An antibody Fv against FlgN

Our starting design is an antibody Fv lying across the helices of FlgN from Eubacteriales. Its third heavy-chain loop covers a hydrophobic patch, with salt bridges from both chains on either side.

The target: MALDLERIMLLLQKRLNGMQEMKRLTGELLESASRNDQVSLELILQMRADEMARIEAAGEQIWLMAEQGPEEAGQVRWLMSQEFLRTGEPKGFEERKILEIRSKTASLLKEVREADQRLNQHVGGRRSYYASNK

The starting design: VH: QVQLVQSGAEVKKPGSSVKVSCKASGGSFIFTSISWVRQAPGQGLEYLGEVRVLNQKTNYNKKFKGRVTITADKSTSTAYMELSSLRSEDTAVYYCARNEQILFFFPGPNGYWGQGTMVTVSS VL: DVVMTQSPLSLPVTLGQPASISCRSSQSVEDEFGDSYFNWFQQRPGQSPRRLIYKASDRSSGVPDRFSGSGSGTDFTLKISRVEAEDVGVYYCMQRRRGQTTFGQGTKLEIK

The two are predicted to dock like this:
């Protein structure tokens, strides 16, 4: 049975929508942190966690489709690969949409990561929590 | 200075349960996840599971699903790991480790580990 | 289940010489954005593990620059450019992708 590319498109669109909301919430989070608004900070962090869970769930549904068989596994691995995103030549309408949606999501993810870096510096003080203490 | 301090060594009988605590200090506990990893004598590292403190979401190694429960208490900055139906092969040092959650899509992996808790299961 | 396989399992090295440890995963640990959920840990004798490398190549704070990580997808390498006496211990690779966390078997580094 062929892989349902339209379902993959719809699940990737859900991830893009979630990433757009993550960007909005991250902007609000940075503002709340700069004002030391602890109540808003905690509320917005919970909202980000909820969006993260939705994004992760949509991705998990795509990877479950890879379990349908070896051919489906190969198709999902390719469509979700970095190589498809960078140099892929889409075959037909659904693959063109998949490439477009993935490209938009990657661009938004870059923006959110940059904002998260600034948040990490603000919330963690002058040193990141990821830094090892001497 | 981030620190993770674990509860003391335990000696348990087969079939019983153990609950190990991991108290965090320094930094912001609410923005972290706490992972649990064990090491049997002379053996390598084995992941048990983790909890995200903010939303209490857990993730378990399926090998231990049904026997392991991981929780976090925000008010005391303490995480707990409970392992039930103990067997002799559960004898190990149990570690907690802390991940930062600020970078949701690629959180930095644990920079901080507890000192370990020896759990011995013997009759 | 993602299996992490380290090579070698035992690594005797002369002080001041380079060392290299390989780790191979049975499935790609790279996400759809090109990031690898891949880490290296060091466990000195009698100590808790500590993180050396995250995201395959990013050094943790306080880790000397003689440690470097590289690789992507399924093949990863930890290099020590000049081994020092304090580098004795066991090195573990770890992957953390899609809710699955697994460790390699460990590589014991010893000074000849």
């Amino acid at each position: 049975m062929a892989l349902d590319l339209e379902r993959i498109m719809l699940l990737l669109q859900k991830r893009l929508n979630g990433m757009q909301e993550m960007k909005r919430l991250t902007g609000e989070l940075l503002e709340s942190a700069s004002r030391n608004d602890q109540v808003s900070l905690e509320l917005i962090l919970q909202m980000r966690a909820d969006e993260m869970a939705r994004i992760e769930a949509a991705g998990e549904q795509i990877w479950l489709m890879a379990e349908q068989g070896p051919e489906e596994a190969g198709q999902v691995r390719w469509l979700m690969s970095q190589e498809f995103l960078r140099t892929g030549e889409p075959k037909g309408f659904e693959e063109r949409k998949i490439l477009e949606i993935r490209s938009k999501t990657a661009s938004l993810l870059k923006e959110v990561r940059e904002a998260d870096q600034r948040l990490n510096q603000h919330v963690g003080g002058r040193r990141s929590y990821y830094a090892s203490n001497k | 200075q981030v620190q993770l301090v674990q509860s003391g060594a335990e000696v348990k009988k087969p079939g019983s349960s153990v609950k190990v605590s991991c108290k965090a200090s320094g930094g912001s506990f609410i923005f972290t996840s706490i992972s649990w990893v064990r090491q049997a004598p002379g053996q390598g590292l084995e992941y048990l599971g983790e909890v995200r403190v903010l939303n209490q979401k857990t993730n378990y190694n399926k090998k231990f699903k049904g026997r392991v429960t991981i929780t976090a208490d925000k008010s005391t900055s303490t995480a707990y790991m409970e392992l039930s139906s103990l067997r002799s092969e559960d004898t190990a040092v149990y570690y907690c480790a802390r991940n930062e959650q600020i970078l949701f899509f690629f959180p930095g992996p644990n920079g901080y580990w507890g000192q370990g808790t020896m759990v011995t299961v013997s009759s | 289940d993602v299996v992490m396989t380290q090579s070698p399992l035992s690594l005797p090295v002369t002080l001041g010489q380079p060392a290299s440890i390989s780790c191979r995963s049975s499935q790609s640990v790279e996400d759809e954005f090109g990031d690898s959920y891949f880490n290296w840990f060091q466990q000195r004798p009698g100590q808790s593990p500590r993180r050396l490398i995250y995201k395959a190549s990013d050094r943790s704070s306080g880790v000397p620059d003689r440690f470097s990580g590289s690789g992507s997808g399924t093949d990863f390498t930890l290099k020590i450019s000049r081994v020092e006496a304090e580098d004795v211990g066991v090195y573990y690779c770890m992957q953390r992708r899609r809710g699955q966390t697994t460790f390699g078997q460990g590589t014991k580094l010893e000074i000849k």

Every structure here is a computed model, and every binding outcome a prediction rather than a measurement. Numbering runs sequentially along each chain. Binder residues are labelled heavy or light; all others belong to FlgN.

Round one changes heavy Phe31 to Asp, heavy Phe104 to Thr and light Asp35 to Tyr. The first rests on Leu45 and Val123, the second on Met22 and Met52, and the third pairs with Arg113. The predicted effect on binding is about neutral. In a shifted pose, the aspartate meets Tyr130, the threonine keeps Met52, and the tyrosine touches Leu109 and hydrogen-bonds to Arg113. These contacts may offset the losses, which include both salt bridges to Glu56. The start remains our working design.

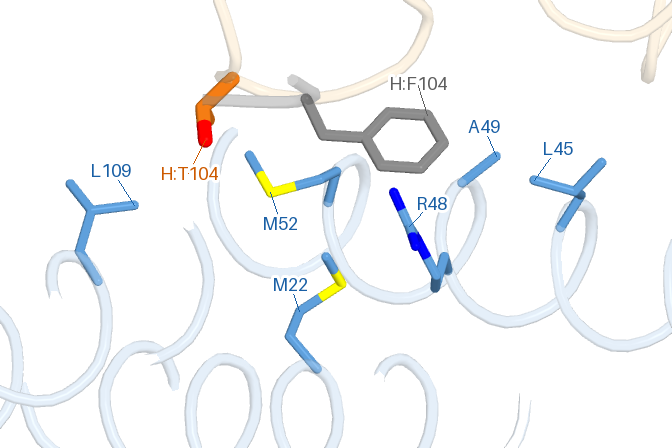
Heavy Phe104 to Thr near Met22 and Met52, with the old side chain gray, the new orange and the target blue. In every panel, a dashed line is a polar contact in that particular model; the description keeps to bonds found in a majority of the models.

Round two takes heavy Glu100 to Asp and heavy Gly108 to Ser. The glutamate lies against Tyr129, and the glycine grazes Tyr130. This variant is predicted to bind less tightly. Its placement is uncertain, so contacts cannot tell us why.

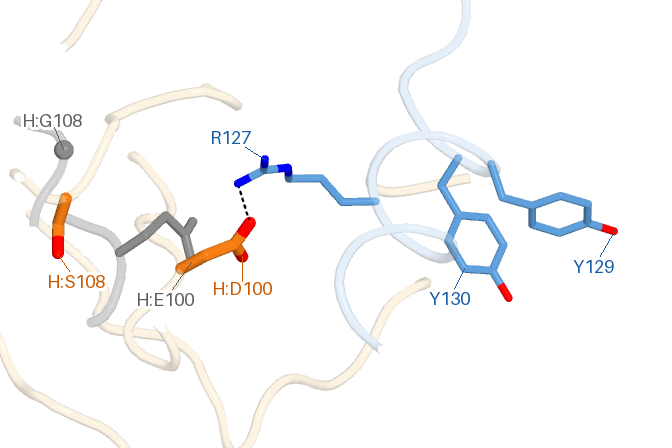
Heavy Glu100 to Asp and heavy Gly108 to Ser, near Tyr129 and Tyr130.

Next come heavy Ser28 to Arg and light Gly34 to Ala. The serine contacts Tyr129, with a backbone hydrogen bond, while the glycine brushes Gln82. Modelled binding is on par with the working design, which we keep. The binder shifts, the arginine bonds to Tyr129's backbone and reaches Tyr130 and Ser132, and the alanine meets Gln82. These contacts apparently add little overall.

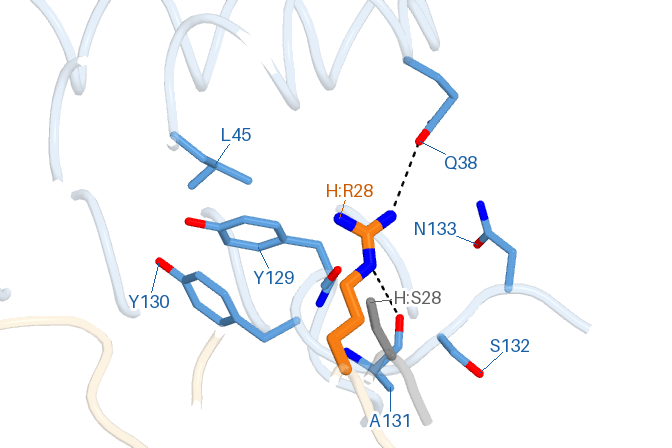
Heavy Ser28 to Arg beside Tyr129, Tyr130 and Ser132.

Round four mutates heavy Ile102 to Val, heavy Phe105 to Ser and light Arg98 to Lys. The isoleucine touches Asn120, the arginine Trp63, and the ring Met19, Met52, Ile55 and Leu109. Predicted affinity goes down. No reliable pose emerges; a small polar residue on that hydrophobic patch is one plausible cause.

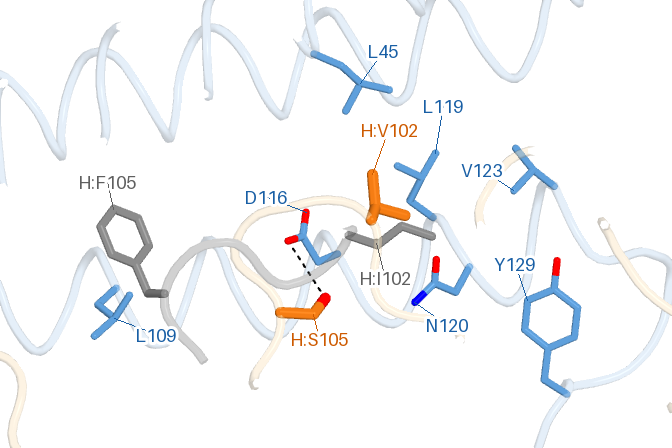
Heavy Ile102 to Val and heavy Phe105 to Ser, with Leu109 and Asn120.

Round five turns heavy Leu54, against Leu45 and Ala49, to Glu, and light Gly34, beside Gln82, to Arg. The computed association is weaker. The model cannot place this variant securely, but a charge facing nonpolar residues could be costly.

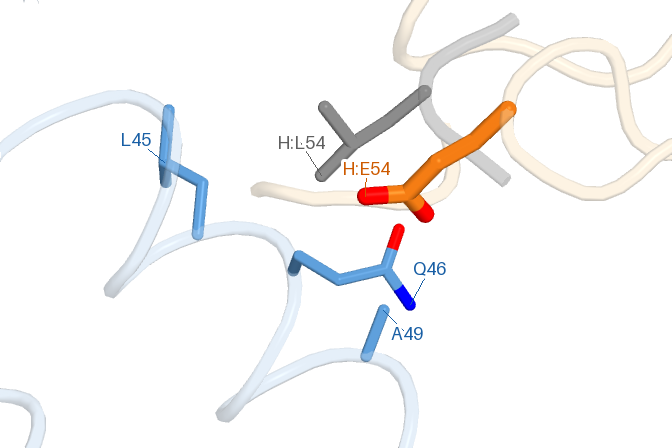
Heavy Leu54 to Glu near Leu45, Gln46 and Ala49.

Now we have heavy Leu103 to Ile and light Glu32 to Ala. The leucine touches Asp116; the glutamate pairs with Arg15, rests on Met80 and makes a backbone hydrogen bond with Arg102. The expected effect on binding is unfavorable. Without a dependable structure, we can only suspect the missing charge opposite Arg15.

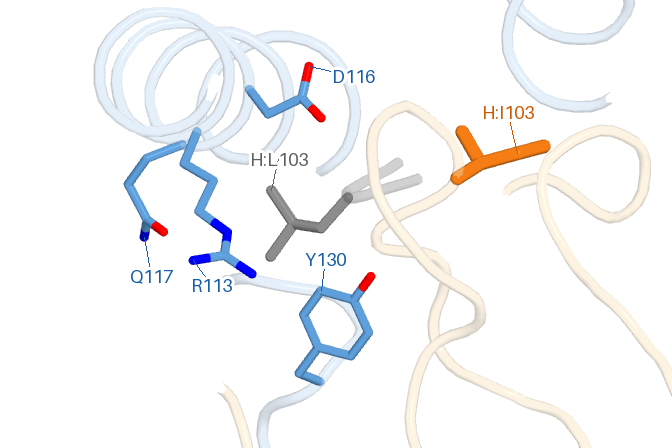
Heavy Leu103 to Ile, overlaid on the earlier pose near Asp116.

Round seven changes heavy Gly27 to Arg, heavy Asn55 to Ser and heavy Lys57 to Leu. The first skims Tyr129, the second Gln46 and Ala49, and the lysine pairs with Glu56. The complex is predicted to hold less tightly. Its geometry is unresolved, though leucine's inability to form that salt bridge may contribute.

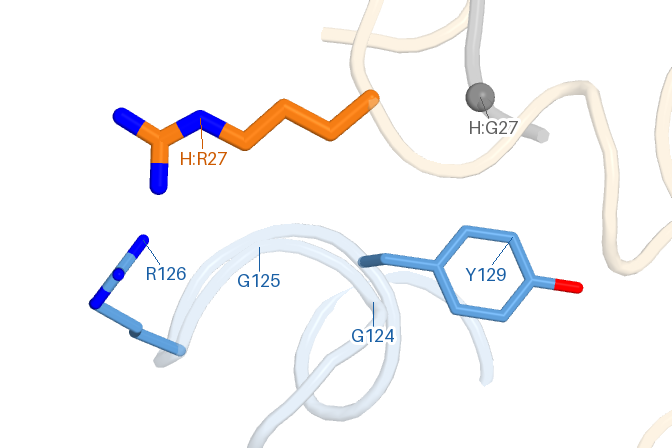
Heavy Gly27 to Arg near Arg126 and Tyr129.

Round eight takes heavy Leu54, on Leu45 and Ala49, to Ile, and light Glu32, partner of Arg15, Met80 and Arg102, to Asp. Predicted binding is better, and this becomes the working design. Both residues keep those partners, and the aspartate adds a hydrogen bond to Trp63 and a backbone one with Gln82. The shorter acid may fit more neatly, although we cannot separate the two mutations.

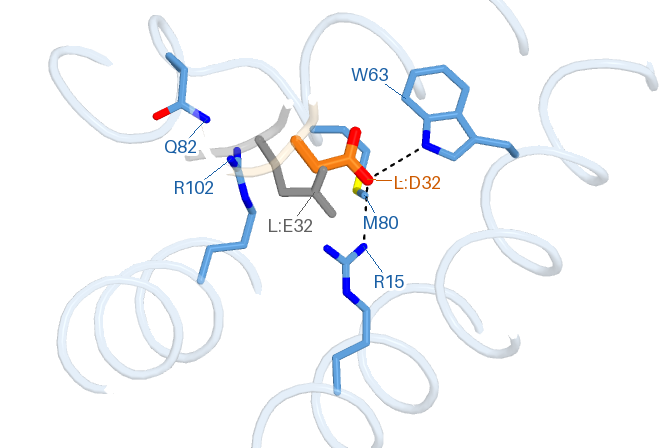
Light Glu32 to Asp among Arg15, Trp63, Met80, Gln82 and Arg102.

From there, round nine mutates heavy Asn110, which has no stable partner, to Met, and light Arg98, on Trp63, to Leu. Computed affinity falls. Neither replacement engages FlgN steadily, and as the binder moves, heavy Arg52 loses Glu56 and light Asp32 its bond with Arg102. Light Arg98 may help set the orientation.

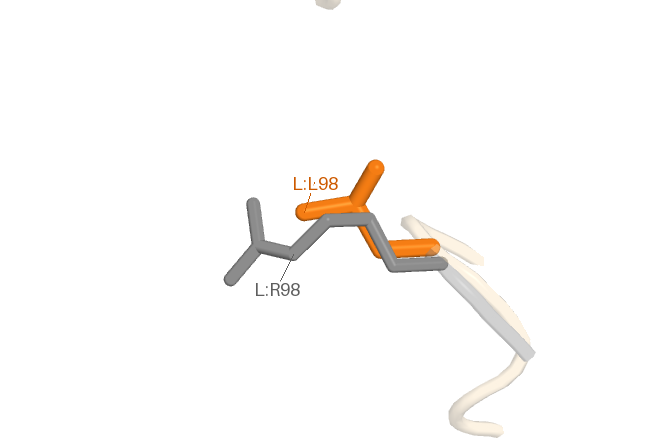
Light Arg98 to Leu, with the old binder overlaid on the new pose and no target residue close enough to draw.

Round ten changes heavy Phe31 to Ile, heavy Asn55 to Gly and light Asp32 to Tyr. The ring currently touches Leu45 and Tyr129, the asparagine Ala49, and the aspartate holds its network around Arg15. The modelled association is far weaker. In an altered pose, the isoleucine keeps Leu45, the glycine's backbone bonds to Gln46, and the tyrosine lies on Gly59, Glu60 and Trp63. Losing the Arg15 salt bridge probably hurts, as may repulsion between light Lys55 and the now nearby Arg113.

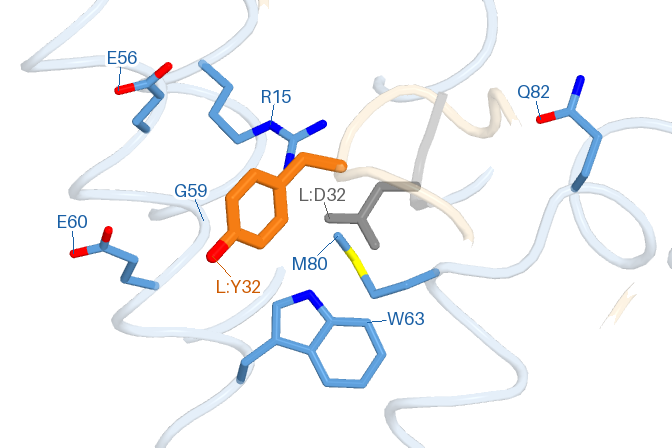
Light Asp32 to Tyr, with Arg15, Gly59, Glu60 and Trp63.

Next are heavy Gly27 to Asn, heavy Arg52 to Thr and heavy Phe106 to Leu. Respectively, the old residues graze Asn133, pair with Glu56 and lean on Arg113. Predicted affinity stays about the same, so the working design stands. The pose changes, the asparagine brushes Val123, Tyr129 and Ala131, and the other two disengage. Fresh packing elsewhere, including light Phe33 on Met19, may compensate.

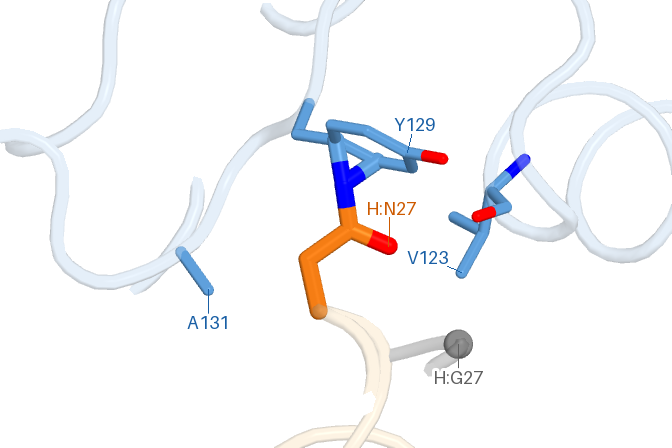
Heavy Gly27 to Asn near Val123, Tyr129 and Ala131, with the old binder overlaid on the new pose.

Round twelve brings heavy Phe105 to Leu, light Phe33 to Tyr and light Gly34 to Ala. The first now only skims the hydrophobic patch, the second rests on Arg15 and Leu109, and the third grazes Gln82. The predicted effect is strongly unfavorable. The binder resettles with the leucine on Met52, the tyrosine on Met52 and Leu109, and the alanine just reaching Gln82 and Arg113. These contacts do not explain so large a drop.

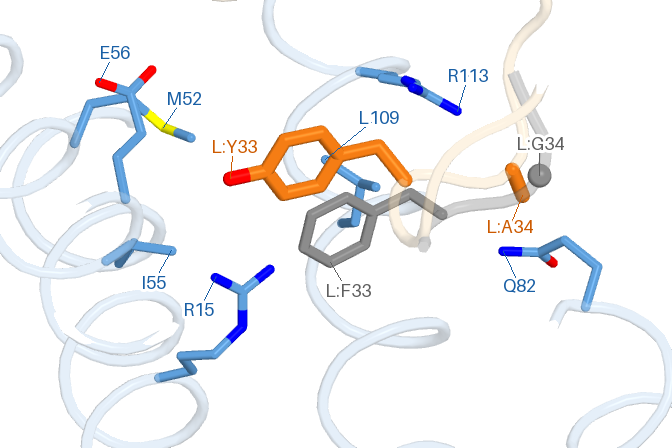
Light Phe33 to Tyr and light Gly34 to Ala, with Arg15, Met52, Gln82 and Leu109.

Round thirteen changes heavy Phe31, on Leu45 and Tyr129, to Ile, along with light Arg97 to Phe and light Gln100 to Arg, both lacking steady partners. This variant is expected to bind more tightly and becomes the working design. The isoleucine meets Tyr130, the phenylalanine sits against Trp63, and the new arginine bridges Glu60 and Glu67. Light Phe33 also gains Thr105 and Ala106. Aromatic packing and complementary charge plausibly help, though no mutation is tested alone.

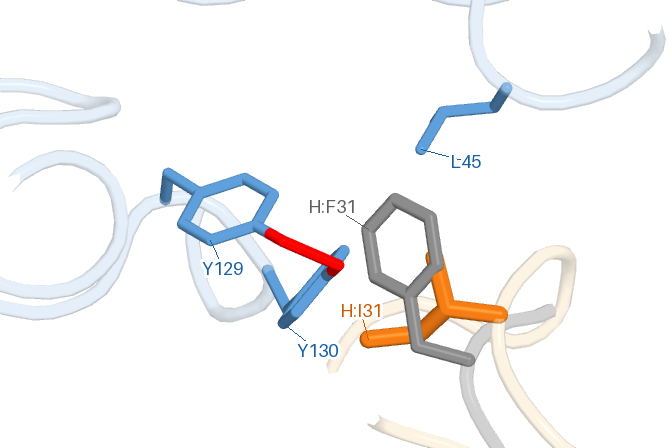
Heavy Phe31 to Ile near Leu45, Tyr129 and Tyr130.

Round fourteen takes heavy Ile102 to Gly, heavy Phe105 to Ile and heavy Phe106 to Asp. The first has a backbone hydrogen bond with Arg48, the second covers Ile55 and Glu56, and the third Arg113. Modelled binding is worse. In the shifted complex, the glycine just brushes Arg113, the isoleucine grazes Tyr130, and the aspartate finds no lasting partner. The loop has probably lost too much hydrophobic bulk.

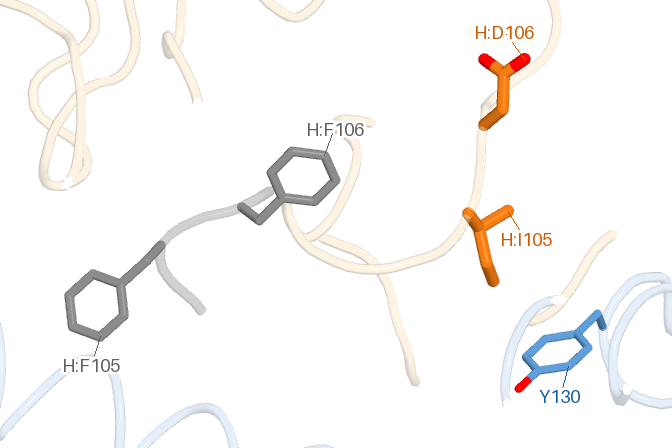
Heavy Phe105 to Ile and heavy Phe106 to Asp, with Tyr130 and the old binder overlaid on the new pose.

Round fifteen mutates heavy Phe104, nestled among Met19, Met22, Met52 and Ile55, to Leu, and light Gly34, skimming Gln82, to His. The predicted association is much weaker. The binder moves, and the histidine holds nothing steadily. The leucine keeps Met22 and Met52 and reaches Arg48 and Asp116, but loses Met19 and Ile55. A broad ring may suit these flexible methionines better, though the histidine could share the blame.

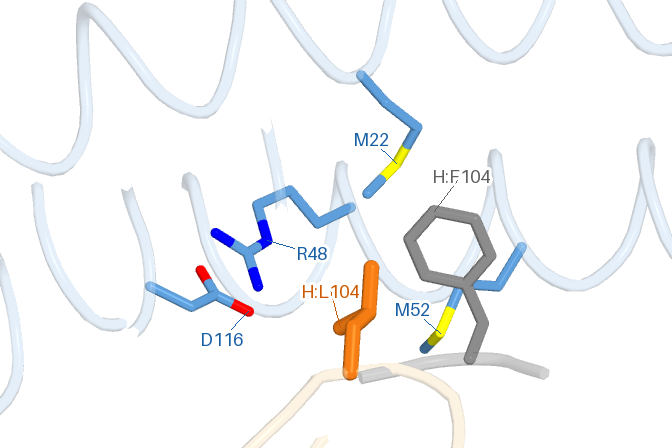
Heavy Phe104 to Leu among Met22, Arg48, Met52 and Asp116, with the old binder overlaid on the new pose.

The best design is therefore round thirteen's, carrying heavy Phe31 to Ile, heavy Leu54 to Ile, light Glu32 to Asp, light Arg97 to Phe and light Gln100 to Arg. It is predicted to bind far better than the start, with a confidently modelled interface.

Its sequence: VH: QVQLVQSGAEVKKPGSSVKVSCKASGGSFIITSISWVRQAPGQGLEYLGEVRVINQKTNYNKKFKGRVTITADKSTSTAYMELSSLRSEDTAVYYCARNEQILFFFPGPNGYWGQGTMVTVSS VL: DVVMTQSPLSLPVTLGQPASISCRSSQSVEDDFGDSYFNWFQQRPGQSPRRLIYKASDRSSGVPDRFSGSGSGTDFTLKISRVEAEDVGVYYCMQRFRGRTTFGQGTKLEIK

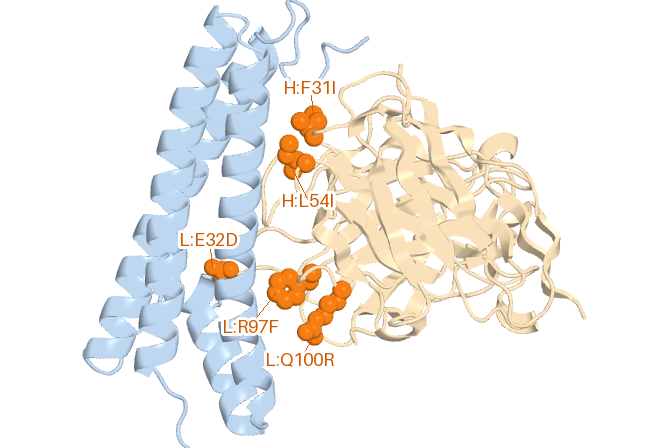
The whole final complex, with FlgN pale blue, the binder pale orange and the mutated side chains as orange spheres.

So what does FlgN want? The predictions favor an aromatic core, with heavy Phe104 on the methionine patch, heavy Phe105 beside Ile55 and light Phe33 on Leu109, supported by a branched hydrophobic residue at heavy 54. Around that, they favor a short acid at light 32 facing Arg15, a ring at light 97 against Trp63, and arginines at light 98 and 100 facing Glu60 and Glu67.

They disfavor combinations that remove the acid at light 32, put an acid at heavy 54, or replace heavy Phe105 or light Arg98. Context matters, since heavy Phe104 and the salt bridges to Glu56 can be lost at little predicted cost alongside other changes. Because every round combines mutations, each of these preferences remains an inference.